# A nanobody against 7,8-dihydroneopterin aldolase

Target, 7,8-dihydroneopterin aldolase from Actinomycetes: MSTGRTAGAGSPAGGGGPGAPRRGLDRIALRGVRARGRHGVLAHEREGGQWFVVDVVLELDTAPAAATDDLALTADYGAVARAVVGLVEGEPVALVETLAERVAALCLAQGPVQAVEVTVHKPQAPVDVPFEDVAVTVRRTRG

Starting nanobody: QVQLVESGGGLVQPGRSLRLSCAASGYISRYGVMAWYRQAPGKQRELVASIMGDGFADYADSVKGRFTISRDNGKNTVYLQMNSLKPEDTAVYYCNVGNGNYWGQGTQVTVSS

Predicted structure:
Amino acid sequence: MSTGRTAGAGSPAGGGGPGAPRRGLDRIALRGVRARGRHGVLAHEREGGQWFVVDVVLELDTAPAAATDDLALTADYGAVARAVVGLVEGEPVALVETLAERVAALCLAQGPVQAVEVTVHKPQAPVDVPFEDVAVTVRRTRG
Amino acid sequence: QVQLVESGGGLVQPGRSLRLSCAASGYISRYGVMAWYRQAPGKQRELVASIMGDGFADYADSVKGRFTISRDNGKNTVYLQMNSLKPEDTAVYYCNVGNGNYWGQGTQVTVSS
């Protein structure tokens, strides 16, 4: 049997007994990341592109990073933002759901991130009636 | 329902400037994208510039550095400042709001000696 104990010493202490507060995950929100992409099924979407807006809420325990002021122990939201732009500008997909899944996957690749909520907005969606927004929200967790 | 009224087109010599305006009536959401498209005779309509409600803009490569899109949210109006105009900029220019796929009637821009 593996003896691979994690180096979890120093992980957030949760209260074990009744009435003790439990530490939930903290959130880092990166909202309004915008880029043009060619996602969609219609020819004009694939040829001319449109604006997409991506909101990301990363869930992690920020206490270790804060205790040591160590950037390596938190999420690099600058890198996440750049990766989201690259993904939106990159190879087109048919569905906004697919784009949201791929954004979630890149966020979870950040080591400290335990869960992510991703919203992808498609304000120029080809909907022939008045609307304010079309958006898909997914939440994904690390294993 | 949104209605769009364009103005500012005309005939100008190469190298001169024009400023297009498009006044929108009705509600445009905070994610509302306003845009200018153009269509030359025999060509497909193409995006010239677009702008988000918070002022972030994007441009076709052929107009970068010469055209500037801006919007006045208080007047619900989008503008296209077109400098250093070239004969290939000749087209009907259309205002667009992406949320609900609204289009104006178009305004002619002709750049000719």

Residues are numbered sequentially along each chain, without an antibody numbering scheme. All structures and binding effects described here are computed, and none is measured.

The site on the target includes the strand residues R34, R36, W51, V53 and H121 and a loop running from P123 to D133. In the starting model, the binder's CDR2 lies against target R34, R36 and W51. CDR1 reaches target W51, V53, H121 and both ends of the loop, while CDR3 meets the loop at P123 and from P130 to E132. Each design is made from the best design so far and compared with it.

## N101I

Predicted affinity falls with N101I. Binder N101, in CDR3, only grazes target V127 and D128. Isoleucine replaces its polar amide with a branched hydrocarbon that might suit the valine, but the model cannot place this variant reliably, so its contacts are unknown. The starting design stays.

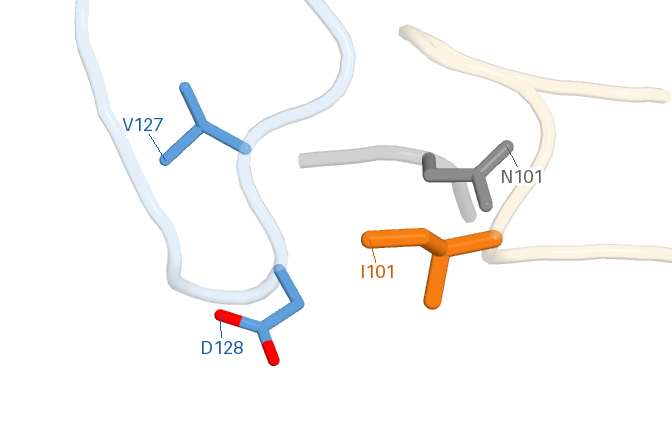
N101I near target V127 and D128, with the old side chain gray, the new one orange and target residues blue. Throughout, dashed lines are the polar contacts of just the one model drawn; some don't hold up in repeat predictions, and the text doesn't count them.

## G100T

G100T scores below the starting design and is dropped. The CDR3 glycine brushes target V127, V129 and F131. Threonine adds bulk and restricts the backbone, which may disturb this arrangement of the loop, although no dependable pose emerges to show it.

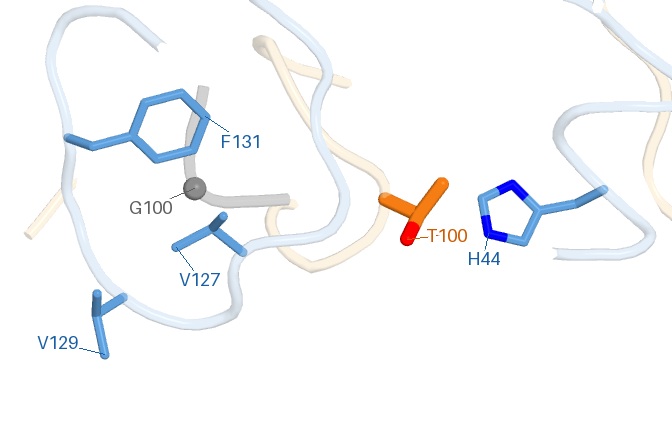
G100T in superimposed models, with target H44, V127, V129 and F131.

## D58E

With D58E, predicted affinity is lower, and the aspartate stays. Binder D58, in CDR2, rests against target R36 and W51 and forms a salt bridge with the arginine. Glutamate keeps the charge but carries it one carbon farther out. The variant's placement is uncertain, yet the result suggests that matching the charge is not enough here.

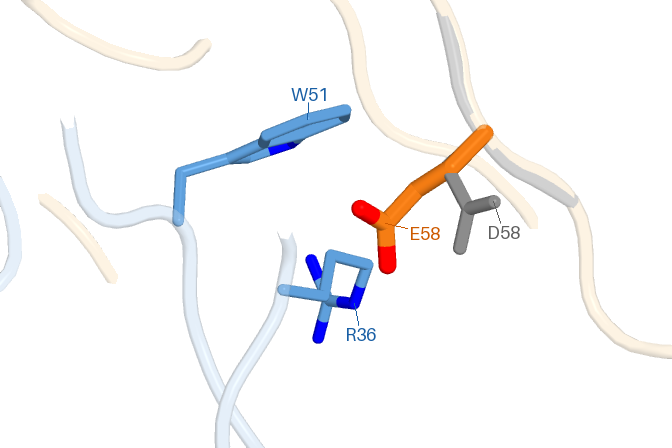
D58E in superimposed models, with target R36 and W51.

## V33I

Predicted affinity rises with V33I, which becomes the best design so far. This CDR1 residue lies against target W51, P123 and Q124 both before and after the swap. The extra carbon plausibly fills the space between the tryptophan and proline rings more fully.

Contacts also shift elsewhere. Binder R30 now packs against target E132 and D133, and framework L47 against target R36, while that arginine loses its hydrogen bond to binder S50 and its salt bridge to binder D58. The gain may therefore reflect a resettling of the whole interface.

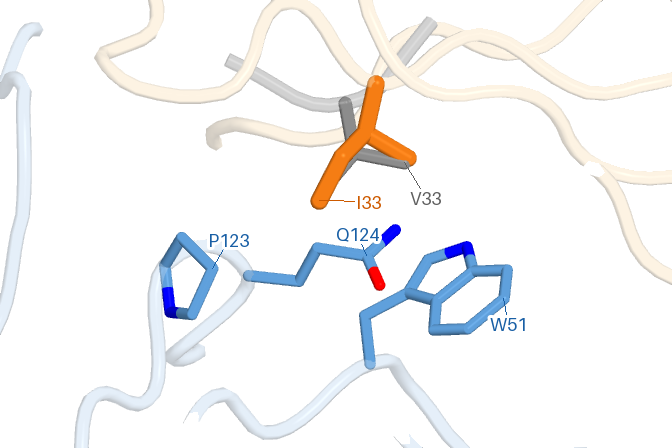
V33I among target W51, P123 and Q124.

## S50Y+F56W+D58V

S50Y+F56W+D58V is predicted to diminish binding sharply and is discarded. All three CDR2 residues touch target W51: binder S50 hydrogen-bonds to it, while F56 also meets target R34 and D58 meets target R36. Two larger rings and the loss of an acid could crowd this surface and spoil its polar pairing. With no trustworthy pose, the loss cannot be pinned on one swap.

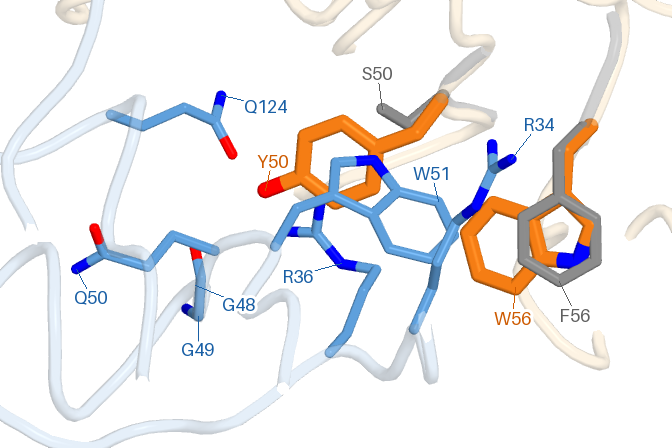
S50Y and F56W in superimposed models, with target residues including R34, R36 and W51.

## S29K+R30V+I33V

S29K+R30V+I33V scores far below the best design so far, and I33 is retained along with its neighbors. In CDR1, S29 scarcely reaches target E132, but R30 forms a backbone hydrogen bond with E132 and a salt bridge with target D133. Valine cannot replace that charge pair, and I33V undoes the earlier gain. Both may contribute, but the variant has no reliable placement and the effect of the lysine is unknown.

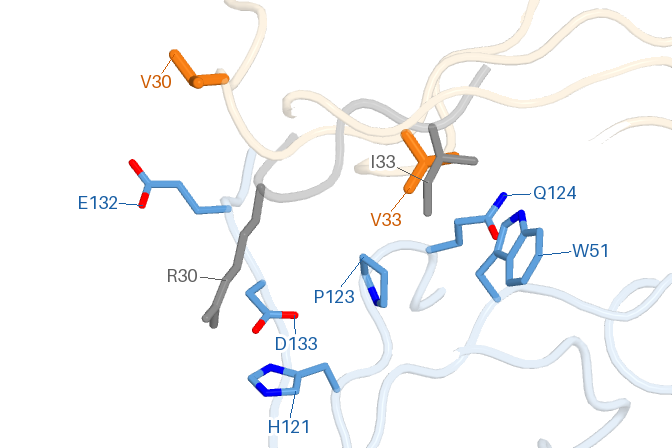
I33V and R30V with target W51, H121, P123, Q124, E132 and D133.

## N101I with I33 present

On the I33 design, N101I makes predicted affinity fall steeply and is not kept. Binder N101 has no persistent target contact here, and the isoleucine variant yields no credible pose. Since no steady interaction is removed, the contacts do not explain the loss.

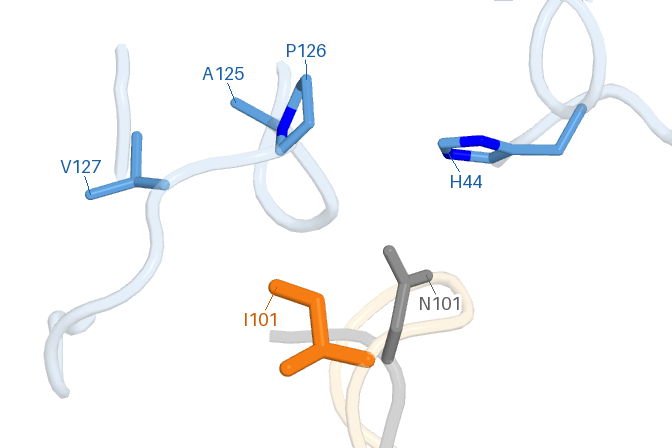
N101I in superimposed models, with target H44, A125, P126 and V127.

## N99S

N99S is far inferior by the score, so the asparagine remains. In the I33 design, this CDR3 residue makes only glancing contact with target P123 and F131. Serine is shorter and still polar. The model cannot settle on a complex, and such light contacts offer little explanation for so large a drop.

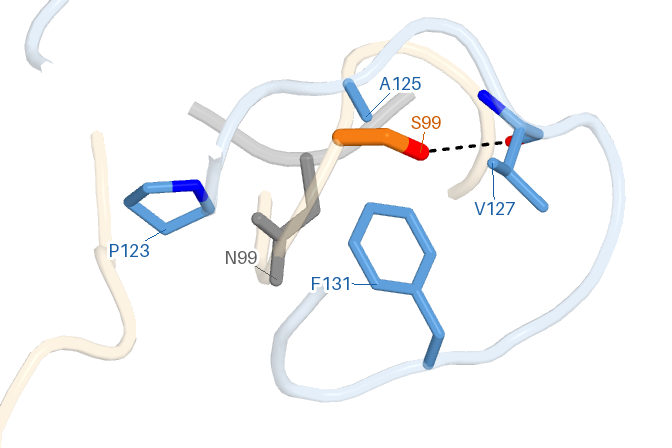
N99S with target P123, A125, V127 and F131.

## G100T with I33 present

Predicted affinity is much lower when G100T is added to the I33 design, and the swap is set aside. Binder G100 just skims target V127, and the threonine variant again lacks a reliable pose. With its present neighbors, this position may depend on the small size or flexibility of glycine.

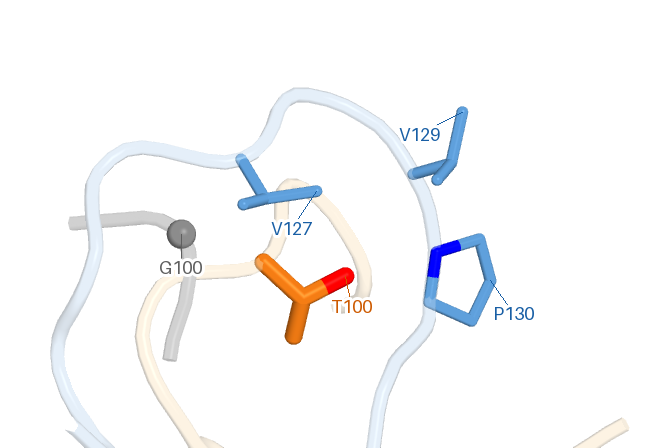
G100T with target V127, V129 and P130.

## R30Y+D54L+D58N

R30Y+D54L+D58N is predicted to diminish binding greatly and goes no further. The swaps remove the binder's side of the salt bridges from R30 to target D133 and from CDR2 D54 to target R34. They also neutralize D58, which lies against target R36 and W51. Lost charge complementarity is a reasonable inference, though the pose is uncertain and the individual effects cannot be separated.

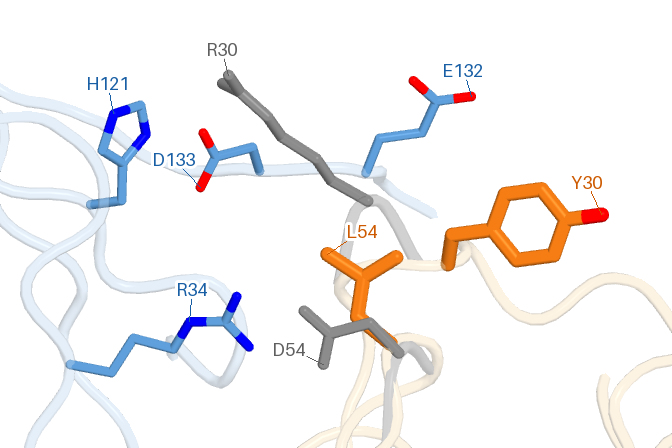
R30Y and D54L in superimposed models, with target R34, H121, E132 and D133.

## Y102K

Y102K leaves predicted affinity about the same, and the tyrosine stays. Neither residue holds a steady target contact from this CDR3 position, which may be why an aromatic ring can give way to a positive charge. Elsewhere, binder S50 stops packing against target W51, with no evident net cost.

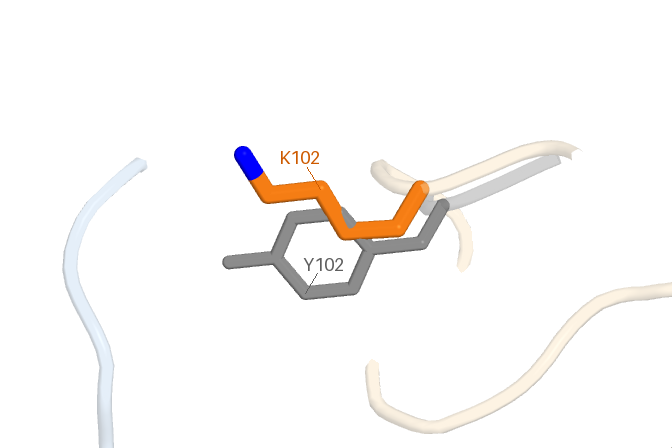
Y102K, with no target residue close enough to be drawn.

## Y31R

With Y31R, predicted affinity falls a long way, so Y31 is kept. This CDR1 ring sits against target V53, H121 and P123, and also hydrogen-bonds to H121. A flexible, charged arginine is probably a poor replacement on that largely nonpolar patch, although the variant cannot be placed with confidence.

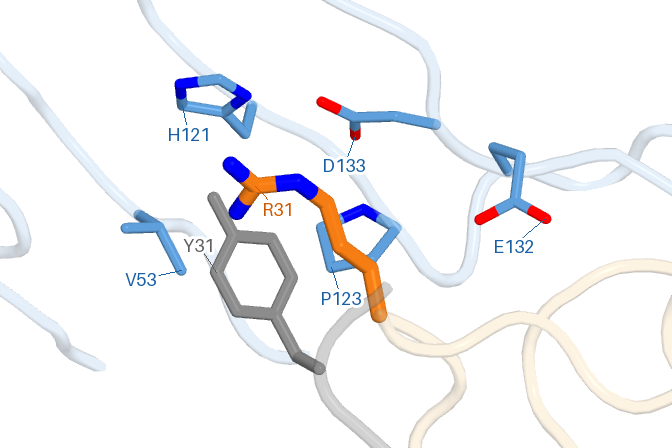
Y31R with target V53, H121, P123, E132 and D133.

## G98N

G98N scores well below the best design so far and is dropped. Binder G98, in CDR3, lightly touches target Q124. An asparagine could in principle pair with that glutamine, but no convincing complex is found. The position may lack room for a side chain or need a backbone shape that favors glycine.

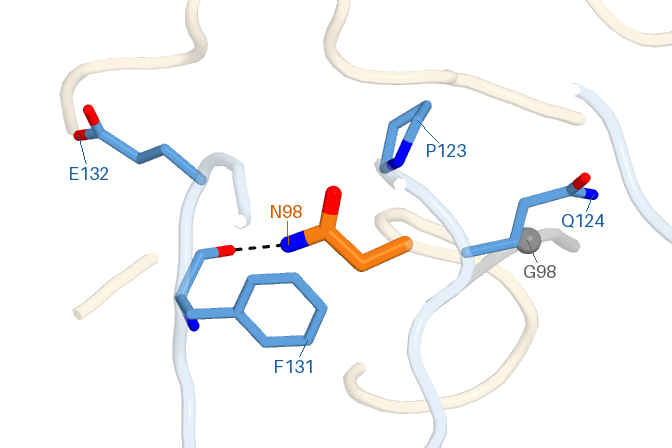
G98N with target P123, Q124, F131 and E132.

## Y31F+F56W+N99L

Predicted affinity is lower for Y31F+F56W+N99L, and none of the swaps is carried forward. Binder F31 keeps the packing against target V53, H121 and P123 but lacks the hydroxyl for the hydrogen bond to H121. W56 covers target R34 and W51 as F56 does, and L99, like N99, only grazes target P123 and F131.

Elsewhere, binder S50 regains its hydrogen bond to target R36 but stops packing on W51, and binder R30 stops packing on target E132. Any of these changes could matter. The surviving pose does suggest that other aromatic rings can fit at 31 and 56.

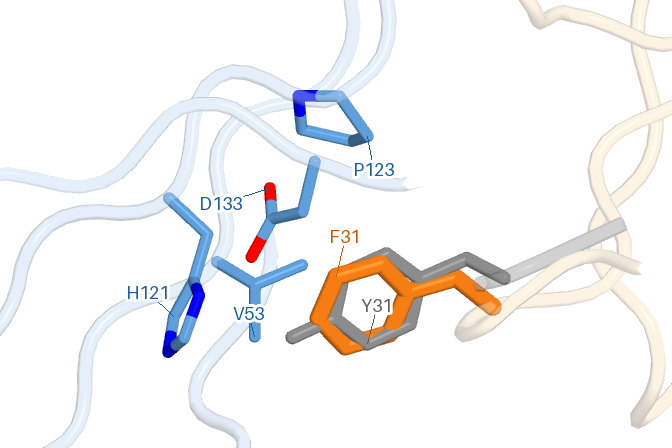
Y31F with target V53, H121, P123 and D133.

## F56V

F56V brings a large fall in predicted affinity, and the phenylalanine remains. Its ring lies against target R34 and W51, where a flat face suits both the arginine's guanidinium and the tryptophan's indole. Valine is hydrophobic too, but probably too short to cover them. Its own contacts cannot be read from the uncertain model.

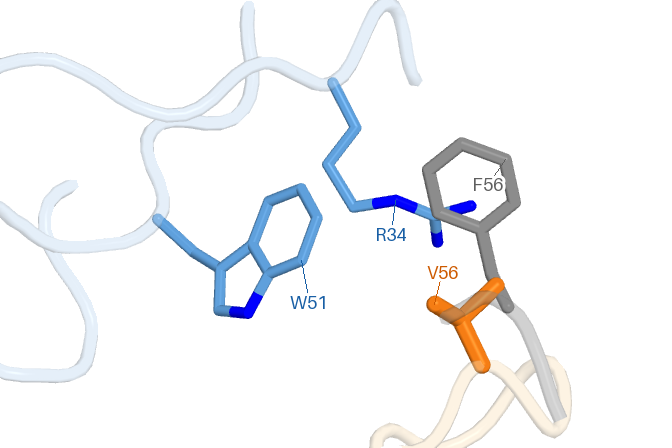
F56V with target R34 and W51.

## S29T+D58N+G100D

S29T+D58N+G100D is much inferior by the score and is discarded. Binder S29 and G100 only brush target E132 and V127, respectively, while D58 packs against target R36 and W51. The swaps remove an acid beside an arginine and add one near a valine. Either could be unfavorable, but there is no dependable pose and no swap is isolated.

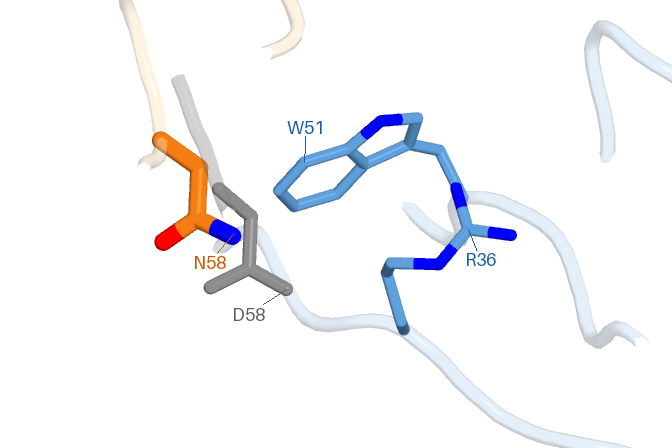
D58N with target R36 and W51.

## N99S+G100T+N101I

Predicted affinity rises sharply with N99S+G100T+N101I, the new best design so far. The three original CDR3 residues touch the target lightly or not at all, whereas each replacement has a role. Binder S99 hydrogen-bonds to the backbone of target A125 and packs against F131. T100 lies against target H44, Q50 and Q124, with hydrogen bonds to H44 and to the Q124 backbone, including one between the two main chains. I101 rests on target P126 and D128.

Framework Y37 also gains a hydrogen bond to target R36, along with packing and a backbone hydrogen bond at target G48. Binder Y31 loses its hydrogen bond to target H121, which suggests that this bond is dispensable.

Each of these swaps alone lowers predicted affinity on the same parent, so the gain belongs to the combination. A likely reading is that together they let CDR3 sit differently, with small hydroxyl residues meeting the target's backbone and isoleucine covering its proline.

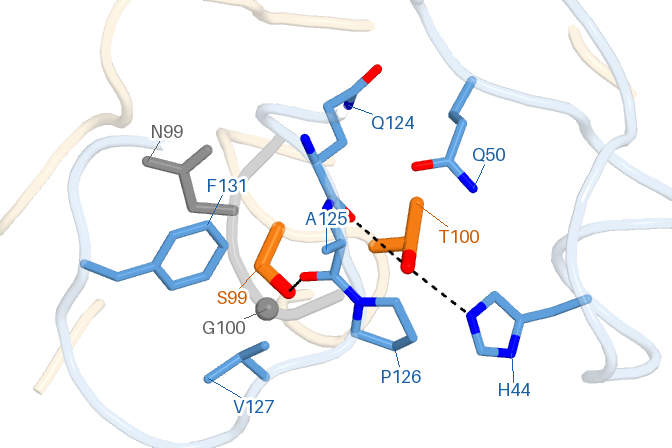
G100T and N99S in superimposed models, with target residues including H44, Q50, Q124, A125 and F131.

## M52F

M52F is predicted to boost binding and is carried forward. Methionine and phenylalanine both pack against target R34 and W51 from this CDR2 position, but a rigid ring may match those flat groups better than a flexible chain. The gain comes even though binder I33 loses its packing on target P123 and Y37 loses its contacts with target G48.

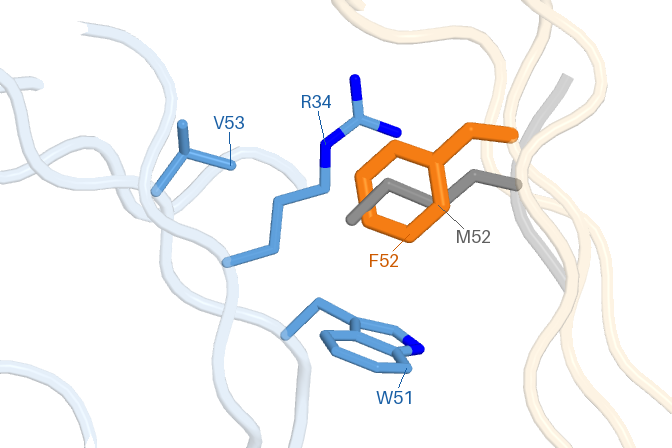
M52F with target R34, W51 and V53.

## The resulting design

The best design overall carries V33I+M52F+N99S+G100T+N101I. It scores far above the starting nanobody, and its interface is predicted with confidence.

Final nanobody: QVQLVESGGGLVQPGRSLRLSCAASGYISRYGIMAWYRQAPGKQRELVASIFGDGFADYADSVKGRFTISRDNGKNTVYLQMNSLKPEDTAVYYCNVGSTIYWGQGTQVTVSS

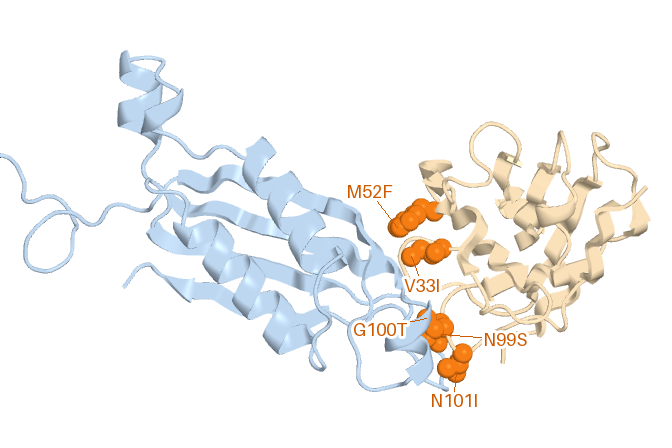
The whole final complex, with the target pale blue, the binder pale orange and the side chains that differ from the start as orange spheres.

## What this target wants from a binder

The predictions favor broad, nonpolar side chains around target W51: isoleucine at binder 33, and phenylalanine at 52 and 56, where the rings also meet target R34. They likewise favor an aromatic residue at binder 31, against target V53, H121 and P123.

Charge pairs flank this core, binder R30 with target D133 and binder D54 with target R34, though neither is tested alone. Binder S50 hydrogen-bonds to target W51, and framework Y37 and L47 meet target R36. At binder 58, no design that replaces aspartate scores higher.

Along the target's loop, the predictions favor S99, T100 and I101 as a set, supplying hydrogen bonds to the backbone and packing against target P126 and F131. Binder N96 and G98 add hydrogen bonds to target Q124, and Y27 lies on target P130 and F131. Binder 102 appears tolerant where tested.

The modelled results argue against arginine at binder 31, a small side chain at 56, glutamate at 58, asparagine at 98, and introducing the swaps at 99, 100 and 101 singly.